# A helical minibinder on the sheet of a DUF3870 protein

Let's begin with the surface to be covered. Our target, a bacterial DUF3870 domain-containing protein, offered a sheet set with small, aliphatic and aromatic residues. Leucine-rich loops bordered it, and a nearby helix presented an aspartate and a lysine.

Here is the target: MKEIKTVYFISYAKLPNNTSAGALLDYIGLGLYIDYQSGMIEDVAITLLTDEAKLYLKDLMVGFNLHERPLDELVQRIEFHYHGMSQKAIIVVLKAVYERYCHWKKENPTI

And here is the starting binder, 90 residues long: HLSPEERAERERKLEEFRRELEEIMRERAARARALGLSPEKIRGVEKEMRQNYDIYVHMAEEADDPDRVIEQAKEQAKLDADQIIERYAQ

The two are predicted to dock like this:
Amino acid sequence: MKEIKTVYFISYAKLPNNTSAGALLDYIGLGLYIDYQSGMIEDVAITLLTDEAKLYLKDLMVGFNLHERPLDELVQRIEFHYHGMSQKAIIVVLKAVYERYCHWKKENPTI
Amino acid sequence: HLSPEERAERERKLEEFRRELEEIMRERAARARALGLSPEKIRGVEKEMRQNYDIYVHMAEEADDPDRVIEQAKEQAKLDADQIIERYAQ
């Protein structure tokens, strides 16, 4: 049985004033579960979207390899496939999470 | 820069927030069970709720105004949970 080496990184971004009706929180949050050995995104958590939008975005991101492909390819996939009003906020928070992962990886090159 | 007393008060608020989120989790899991969801589906509901709660706690930990974030996040967490349960019950 092979152990999976997963780390979890979270960030959030402020939503524009006129985003989705009924939202009670001014922020959208994104968490990535990453296998730090392979660079694979294994799971995604997203707050403050409709359930359908969350599942759709999760399907776009799970399986993307952060070590083998530039993040811009994932950003472009989101831009092409997801046209919700939160698109820009999602991209901002994705980049923030990615930067935190990359910083952590540089600080911990062998483990 | 927070004084020692301010840091202690903030940590107490965050711990209370975590307890409140766990209470929401427990109540919603009981609701899912009452609806007849299988144990496997209930575990899925709980996993998704915990993923959201981790994000909300992170937001509150870093917020300049944690009281506002906490109040909004508690209400949002309830709405999230209802959506999640509805999906698993389909």
């Amino acid at each position: 049985m092979k152990e999976i080496k997963t780390v979890y990184f979270i960030s959030y971004a402020k939503l524009p004033n006129n985003t989705s009706a009924g939202a009670l929180l001014d922020y959208i949050g994104l968490g990535l579960y990453i296998d730090y050995q392979s660079g694979m995104i294994e799971d995604v958590a997203i707050t403050l979207l409709t359930d359908e939008a969350k599942l759709y975005l999760k399907d776009l991101m799970v399986g993307f390899n952060l070590h083998e492909r530039p993040l811009d390819e994932l950003v472009q996939r989101i831009e092409f496939h997801y046209h919700g009003m939160s698109q820009k906020a999602i991209i901002v928070v994705l980049k923030a999470v990615y930067e935190r992962y990359c910083h952590w990886k540089k600080e911990n090159p062998t483990i | 820069h927070l004084s020692p007393e301010e840091r202690a008060e903030r940590e107490r608020k965050l711990e209370e927030f975590r307890r409140e989120l766990e209470e929401i989790m427990r109540e919603r899991a009981a609701r899912a069970r009452a609806l007849g969801l299988s144990p496997e589906k209930i575990r899925g509901v709980e996993k998704e709720m915990r993923q959201n709660y981790d994000i909300y706690v992170h937001m509150a930990e870093e917020a300049d105004d944690p009281d506002r974030v906490i109040e909004q996040a508690k209400e949002q967490a309830k709405l999230d949970a209802d959506q999640i349960i509805e999906r698993y019950a389909q």

The binder met this surface with its second and third helices. Every structure and every effect on binding that I describe came from computation, not from experiment. A script chose the mutations, making each variant from the best design so far, which I'll call the reference.

## The sheet and its neighbouring loop

We began with I55V in binder helix 2, where the isoleucine rested against target I10, G29, L30, A45 and T47. Against the target, this made for a far worse predicted binder, and we kept the starting design. The variant could not be placed with confidence. Valine is one carbon shorter, and may have fallen short of a floor built partly from glycine and alanine.

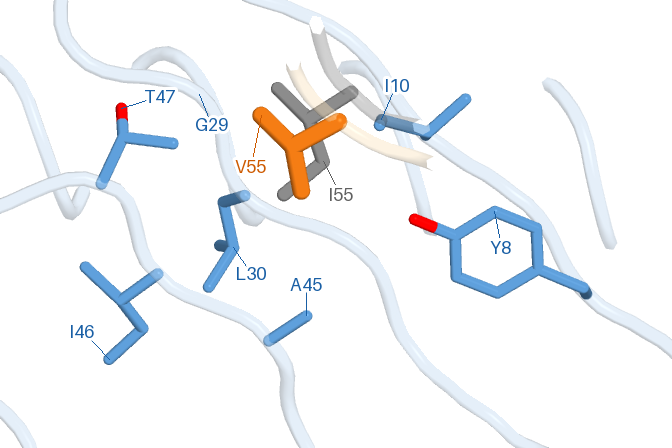
Binder I55V, with the old side chain gray, the new one orange, and target residues including I10, G29, A45 and T47 blue. These views use one predicted model apiece and draw its polar contacts as dashes; the discussion ignores those that don't recur across predictions.

Next came Q72L in binder helix 3, whose glutamine lay against the target's loop residues L24 and L25. For this variant, we expected binding to be probably weaker than the reference's, so it was set aside. No reliable complex emerged. Leucine beside leucines sounds attractive, but a loop also exposes backbone, which a polar amide may suit better.

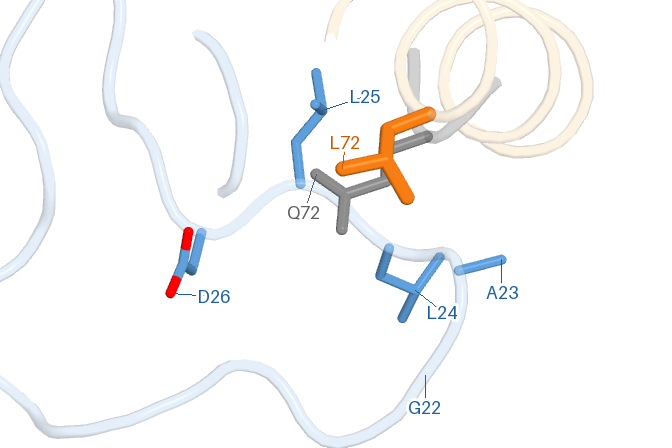
Binder Q72L beside target L24, L25 and D26.

E62M changed a helix 2 glutamate that touched target Y12 and formed a salt bridge with target R100. The prediction: likely a poorer binder than the reference, which stayed. The variant's placement was uncertain, so I can only suggest that methionine suited this partly charged edge less well.

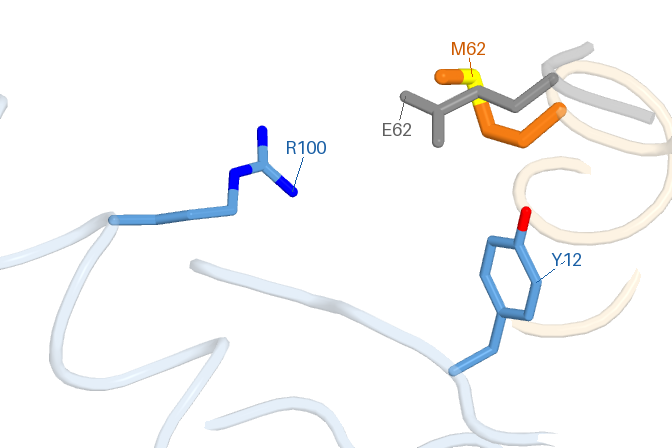
Binder E62M with target Y12 and R100.

## Along the binder's second helix

One variant combined E15A, N52D, D54N and Q83A. Binder E15, in helix 1, had no lasting target contact, and N52 leaned on target T47. Binder D54 grazed target Y8 and I10, while binder Q83 grazed target L49 and D51. The set was worth a look, because it greatly improved predicted binding, and it became the reference.

Binder N54 now settled against target Y8, and A83 against target D51. Binder D52 only brushed target I46, T47 and K54, and A15 stayed out of the interface. Elsewhere, binder I55 gained target I46, and E75 gained target L24. Removing a charge beside a hydrophobic patch may have helped, but no single mutation could claim the credit.

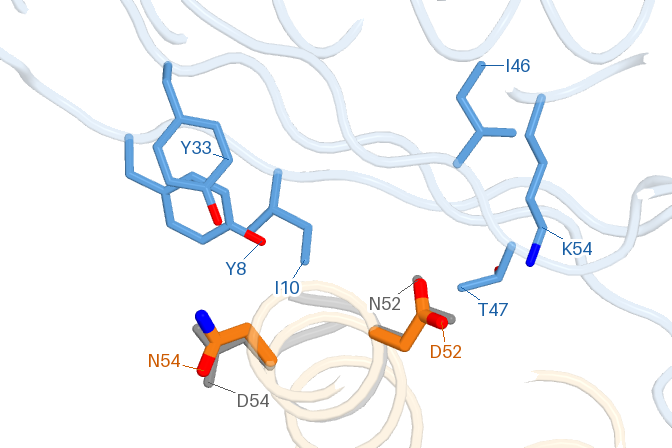
Binder N52D and D54N near target Y8, I10, I46, T47 and K54.

Then came M59Q with L79I. Binder M59 nestled among target Y12, L25, Y27 and I28, whereas binder L79 just reached target L24. This pair versus the reference: far weaker in the model, and not kept. There was no trustworthy complex to inspect. I suspect the polar amide in methionine's greasy niche, although L79I may have contributed.

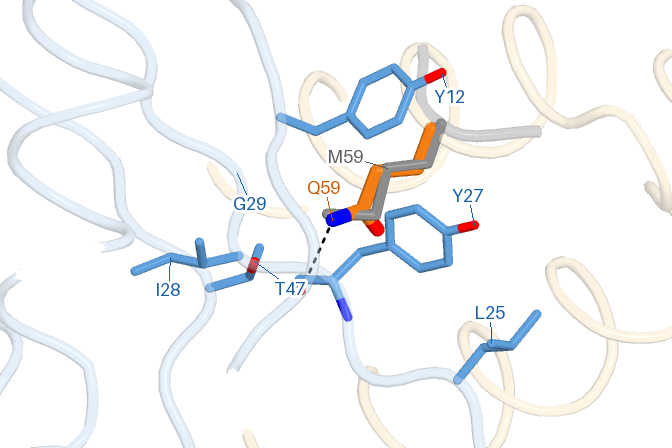
Binder M59Q among target Y12, L25, Y27 and I28.

Q51I was paired with I55V. Binder Q51 lay on target Y33 and A45 and hydrogen-bonded to target D43, while binder I55 covered the sheet around target G29. Given these mutations, predicted binding dropped steeply, and the reference stood. No convincing arrangement was found. Isoleucine cannot make glutamine's side-chain hydrogen bond, but I55V might have sufficed to cause the loss.

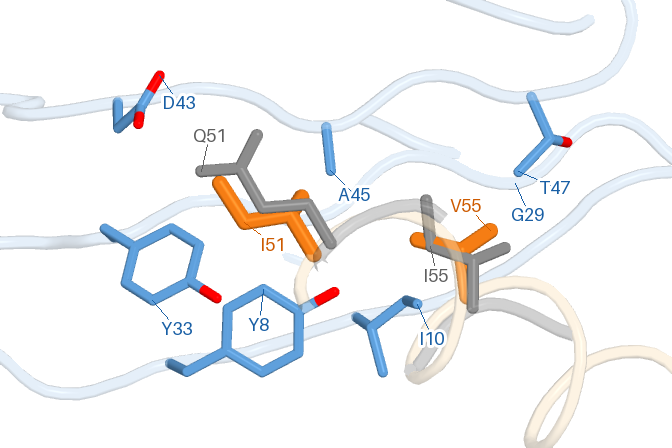
Binder Q51I and I55V over target I10, G29, Y33, D43 and A45.

D52E and E62D lengthened one binder acid and shortened another. D52 had skimmed target I46, T47 and K54, and E62 by now contacted only target Y12. Together they made for a worse predicted binder and were dropped. Binder E52 gained a salt bridge to target K54, and D62 still touched target Y12. However, binder M59 lost target I28, and Q76 lost target L48. Perhaps the lost packing outweighed the new charge pair.

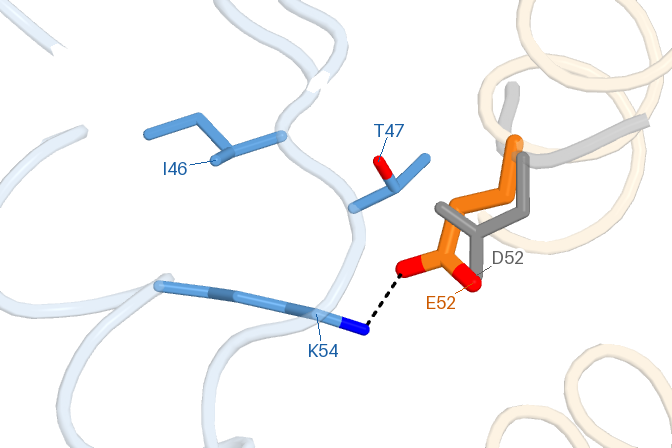
Binder D52E near target I46, T47 and K54.

I55V then appeared alone on the current reference, whose isoleucine touched target I10, G29, A45, I46 and T47. We expected binding far weaker than the reference's, so isoleucine stayed. Valine kept those neighbours except I46, while binder Q51, H58 and M59 lost target A45, Y12 and I28, respectively. New contacts from binder E62, V69 and Q72 evidently did not compensate. The shorter side chain may have changed how the whole helix sat.

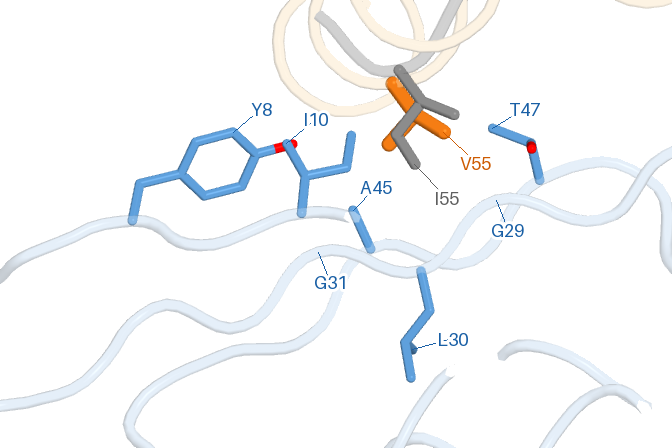
Binder I55V above target I10, G29, A45 and T47.

## The leucine loop and the aromatic contacts

Now consider R7Q, A63L, E75R and Q76D together. Binder R7 and A63 had no persistent target partners. Binder E75 touched target L24, and Q76 hydrogen-bonded to that leucine's backbone while contacting target L48. The prediction: likely a much poorer binder, so none was retained. The complex was too uncertain to read. Aspartate is shorter than glutamine and lacks its hydrogen-bond donor, which is one possible cause among several.

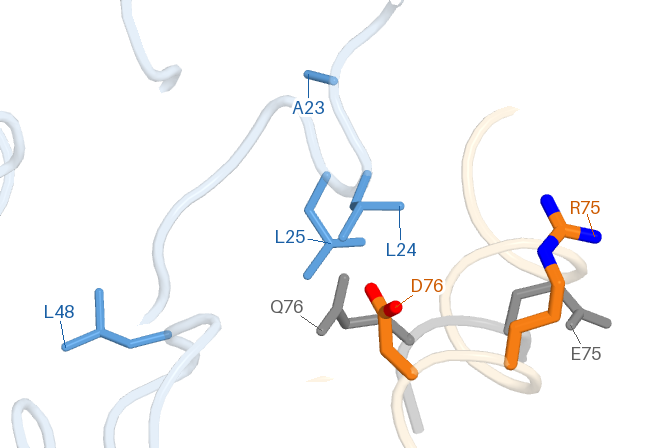
Binder E75R and Q76D near target L24, L25 and L48.

Y56H replaced a helix 2 tyrosine that spanned target L25 and T47. This mutation deserved attention because it severely impaired predicted binding, and tyrosine stayed. The model gave no dependable placement. Histidine's smaller, more polar ring presumably filled the space between those target residues less well.

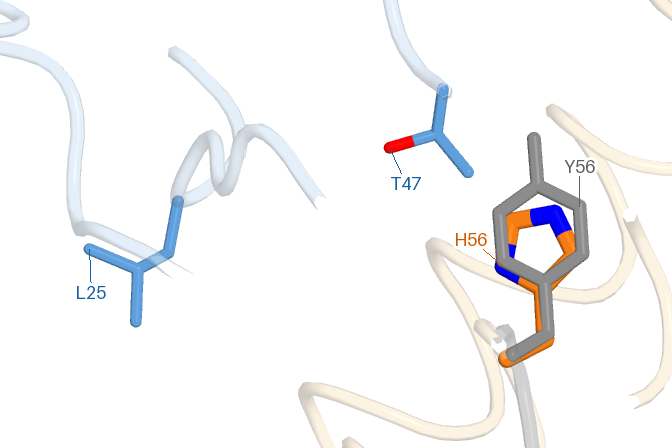
Binder Y56H with target L25 and T47.

H58K came with A73G. Binder H58 rested on target I10 and Y12, and A73 lightly met target L25. Against the reference: far weaker by computation, and discarded. Binder K58 kept target I10 but lost Y12 and approached the target's positive R100, while binder G73 had no stable contact. Binder I55 gained target L30, and E62 a backbone hydrogen bond with target Y12. Charge repulsion, lost ring packing and glycine's tendency to loosen helices were all plausible costs.

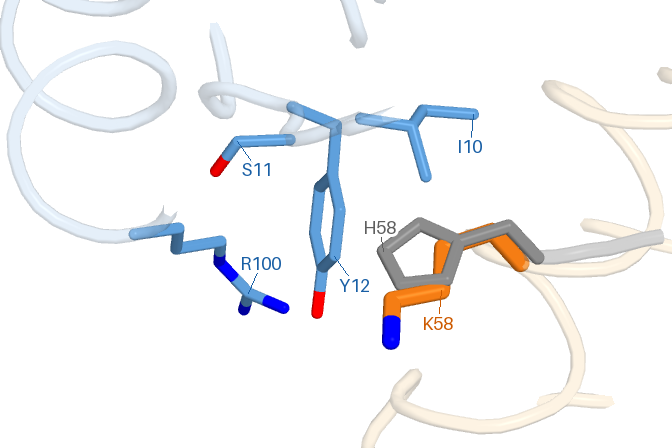
Binder H58K near target I10, Y12 and R100.

## The charged patch and the rim

D80R and A83D both lay in binder helix 3. D80 had formed a salt bridge with target K54, and A83 sat against target D51. Given this pair, predicted binding rose, and the variant became the reference.

Binder R80 hydrogen-bonded to the backbone of target L48, lay along L49 and paired with D51, despite the nearby positive charge of target K54. Binder D83 still touched target D51. Elsewhere, binder E48 paired with target K54, Q72 bonded to the backbone of target D26, I55 traded target I46 for L30, and Q76 released target L24 and L48. Arginine's reach and hydrogen-bond donors offered a likely explanation, though this pair alone could not establish it.

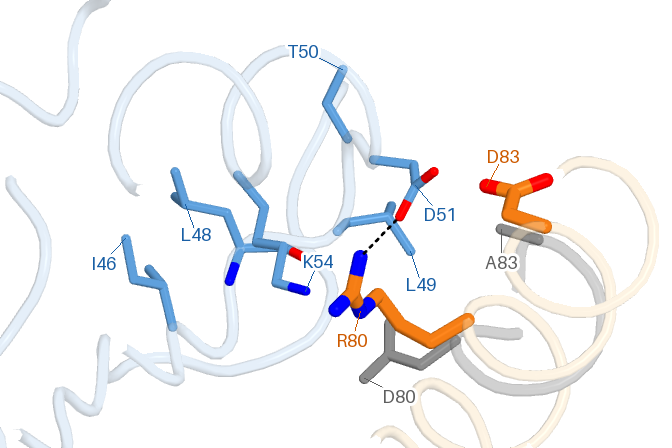
Binder D80R and A83D beside target L48, L49, D51 and K54.

Next were D52S, Y56I, R68Q and Q72M. Binder D52 grazed target I46 and T47, Y56 covered target L25 and T47, and R68 paired with target D26. Binder Q72 lay on the same loop, hydrogen-bonding to target L24 and D26. The combination made for a far worse predicted binder and was not adopted. It had no well-defined position on the target. Giving up a ring, a charge and an amide together may have undone the hold on that loop.

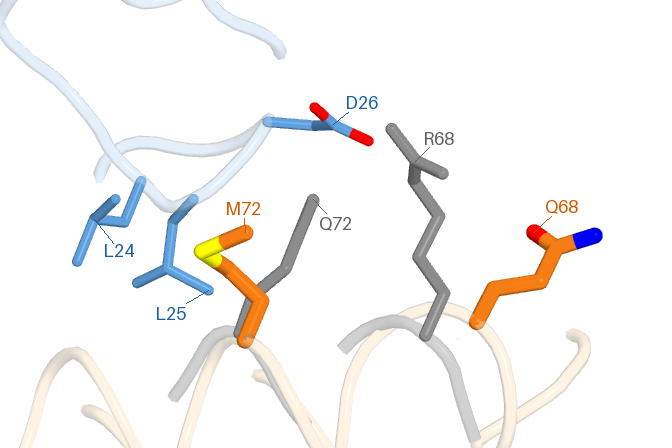
Binder Q72M and R68Q, laid onto the earlier design's pose, with target L24, L25 and D26.

D83A restored alanine where the binder's aspartate had pressed against target D51. For this variant, we expected stronger binding, and it became the reference. Binder A83 kept that contact, and R80 added a hydrogen bond to the backbone of target L49. Removing one acid from beside another probably relieved repulsion. Notice that the two accepted steps together amounted to D80R alone, which isolated the arginine's predicted benefit.

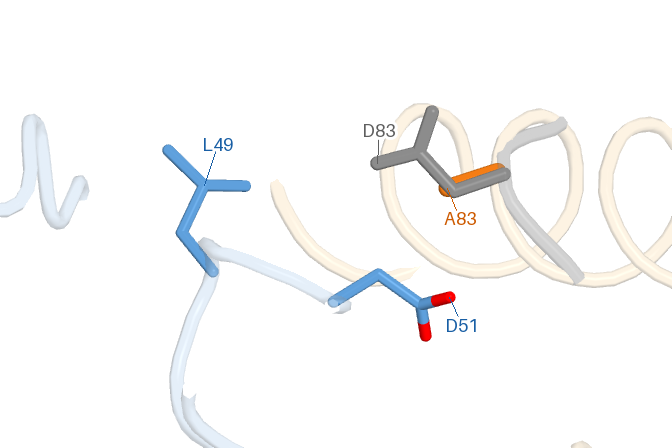
Binder D83A with target L49 and D51.

R80H then changed that binder arginine, with its bonds to the backbone of target L48 and L49 and its salt bridge to target D51. Histidine here: likely a poorer binder in the model, so arginine remained. Binder H80 merely brushed target L48, L49 and K54, although binder N54 regained target Y8. Histidine, shorter and mostly neutral, apparently could not sustain the network.

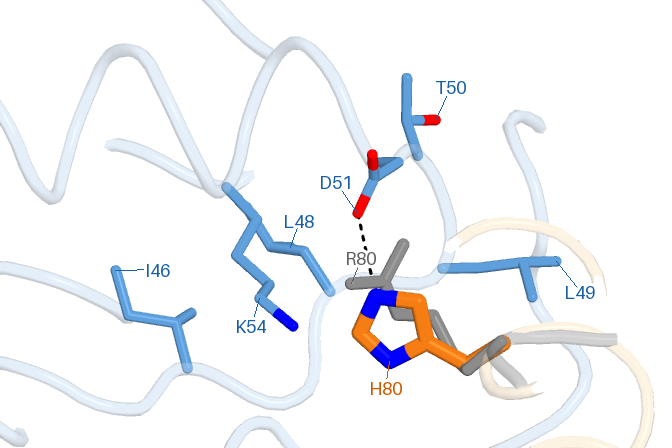
Binder R80H near target L48, L49, D51 and K54.

E62Q was combined with Q72I. Binder E62 touched target Y12, and Q72 hydrogen-bonded to target L24 and D26. The pair was instructive because it greatly weakened predicted binding, and we left it behind. Binder Q62 still met target Y12, and I72 lay against target L24 and L25, but without glutamine's hydrogen bonds. Binder R80 also lost some of its hold on target L49 and D51. As with Q72L, hydrophobic contact alone seemed insufficient, though E62Q may have shared the blame.

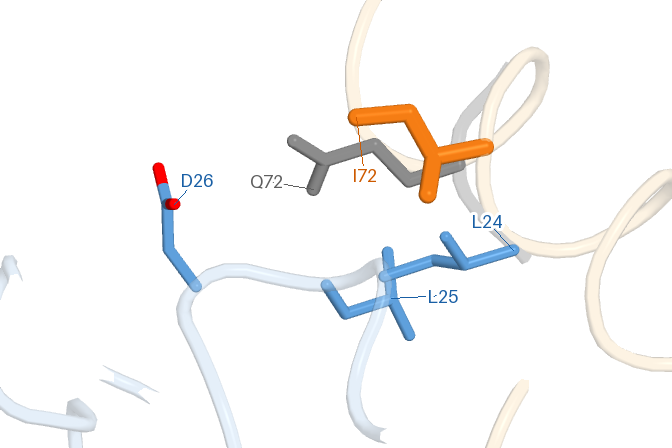
Binder Q72I against target L24, L25 and D26.

E62D and R87K preserved both charges. Binder E62 lay on target Y12, while R87 paired with target D51, touched L55 and sat near K54. This variant versus the reference: predicted to be far weaker, and not kept. Binder D62 added a hydrogen bond to target Y12. Binder K87 retained the salt bridge but lost target L55, and binder R80 and A83 no longer fitted closely against target D51. Side-chain length and shape seemed to matter beyond charge.

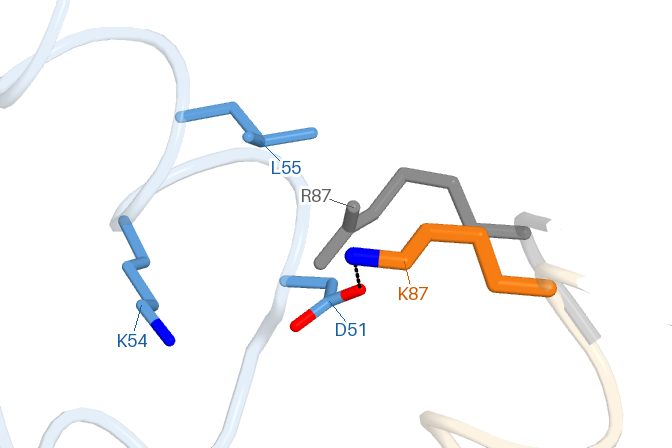
Binder R87K with target D51, K54 and L55.

E75D and R87L altered binder residues that contacted, respectively, target L24 and target D51 and L55. Given these, modelled binding fell sharply, and the reference held. Binder D75 scarcely reached target L24. Binder L87 touched target D51 and L55 but could form no salt bridge, and binder Q76 and R80 lost contacts around target L49. Either the shorter acid or the missing positive charge could have loosened helix 3's grip.

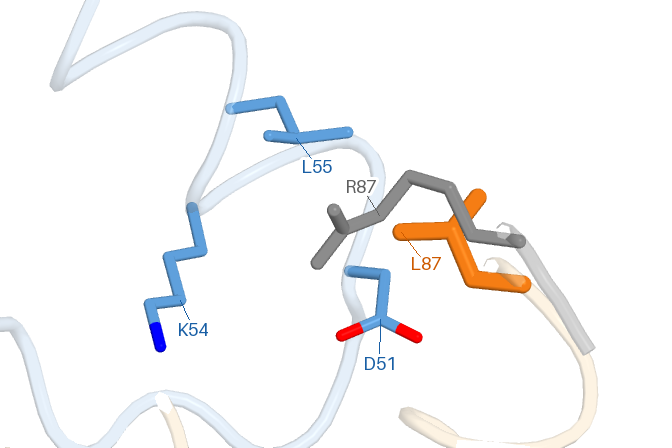
Binder R87L beside target D51, K54 and L55.

Another variant carried Q51M, R68V, A83L and R87Y. Binder Q51 had hydrogen-bonded to target D43, R68 and R87 had paired with target D26 and D51, and A83 had also touched target D51. The set made for a far worse predicted binder and was rejected. No credible complex came out. Several target aspartates would have lost polar partners at once, a plausible cost that we could not divide among the mutations.

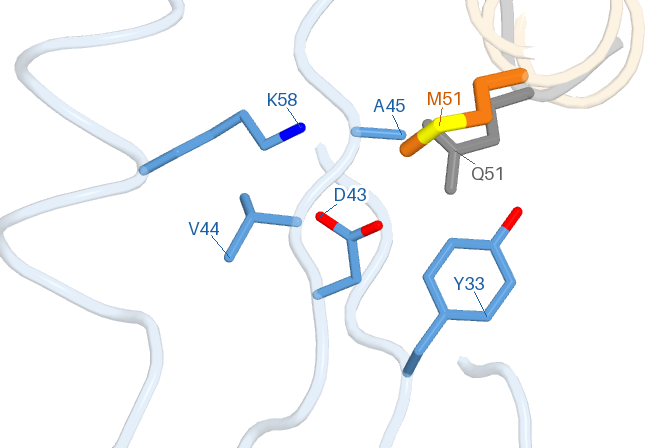
Binder Q51M near target Y33, D43 and A45.

## The whole interface

The best design overall was the reference reached with D83A. It differed from the start by E15A, N52D, D54N, D80R and Q83A, and it was predicted to bind far better, with a confidently modelled interface.

Here is its sequence: HLSPEERAERERKLAEFRRELEEIMRERAARARALGLSPEKIRGVEKEMRQDYNIYVHMAEEADDPDRVIEQAKEQAKLRADAIIERYAQ

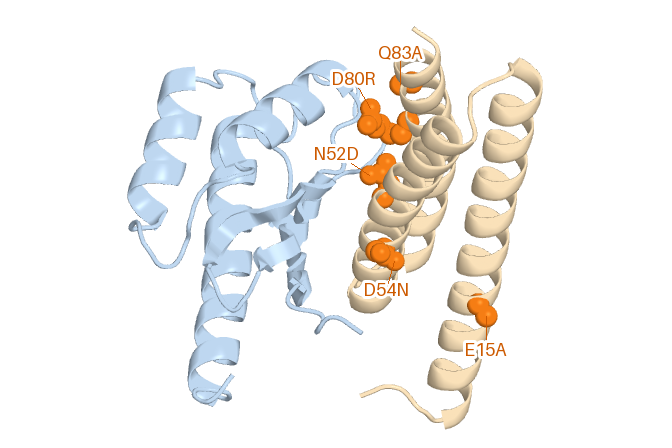
The final complex, with the target pale blue, the binder pale orange and side chains that differ from the start as orange spheres.

So what did this target want? Over the sheet, the predictions favored a closely fitted, largely hydrophobic face on binder helix 2. That meant isoleucine at 55 above target G29 and A45, and tyrosine at 56 against target L25 and T47, both supported by single mutations. Glutamate at 62, beside target Y12, was preferred to methionine. Binder Q51, H58 and M59 completed the face, though their evidence came only from combined mutations.

At the rim, the predictions favored long polar side chains. Binder Q72 hydrogen-bonded to the target loop at L24 and D26, with binder R68 alongside. Arginine at 80 reached both the backbone of target L48 and L49 and the acid of target D51. Binder R87 shared that acid, with a small, neutral alanine at 83 between the arginines. Binder R68 and R87 were never tested alone.

The predictions argued against shrinking the central side chains or making them more polar, replacing hydrogen-bonding residues at the rim with hydrophobic ones, and placing an acid at binder position 83, against target D51.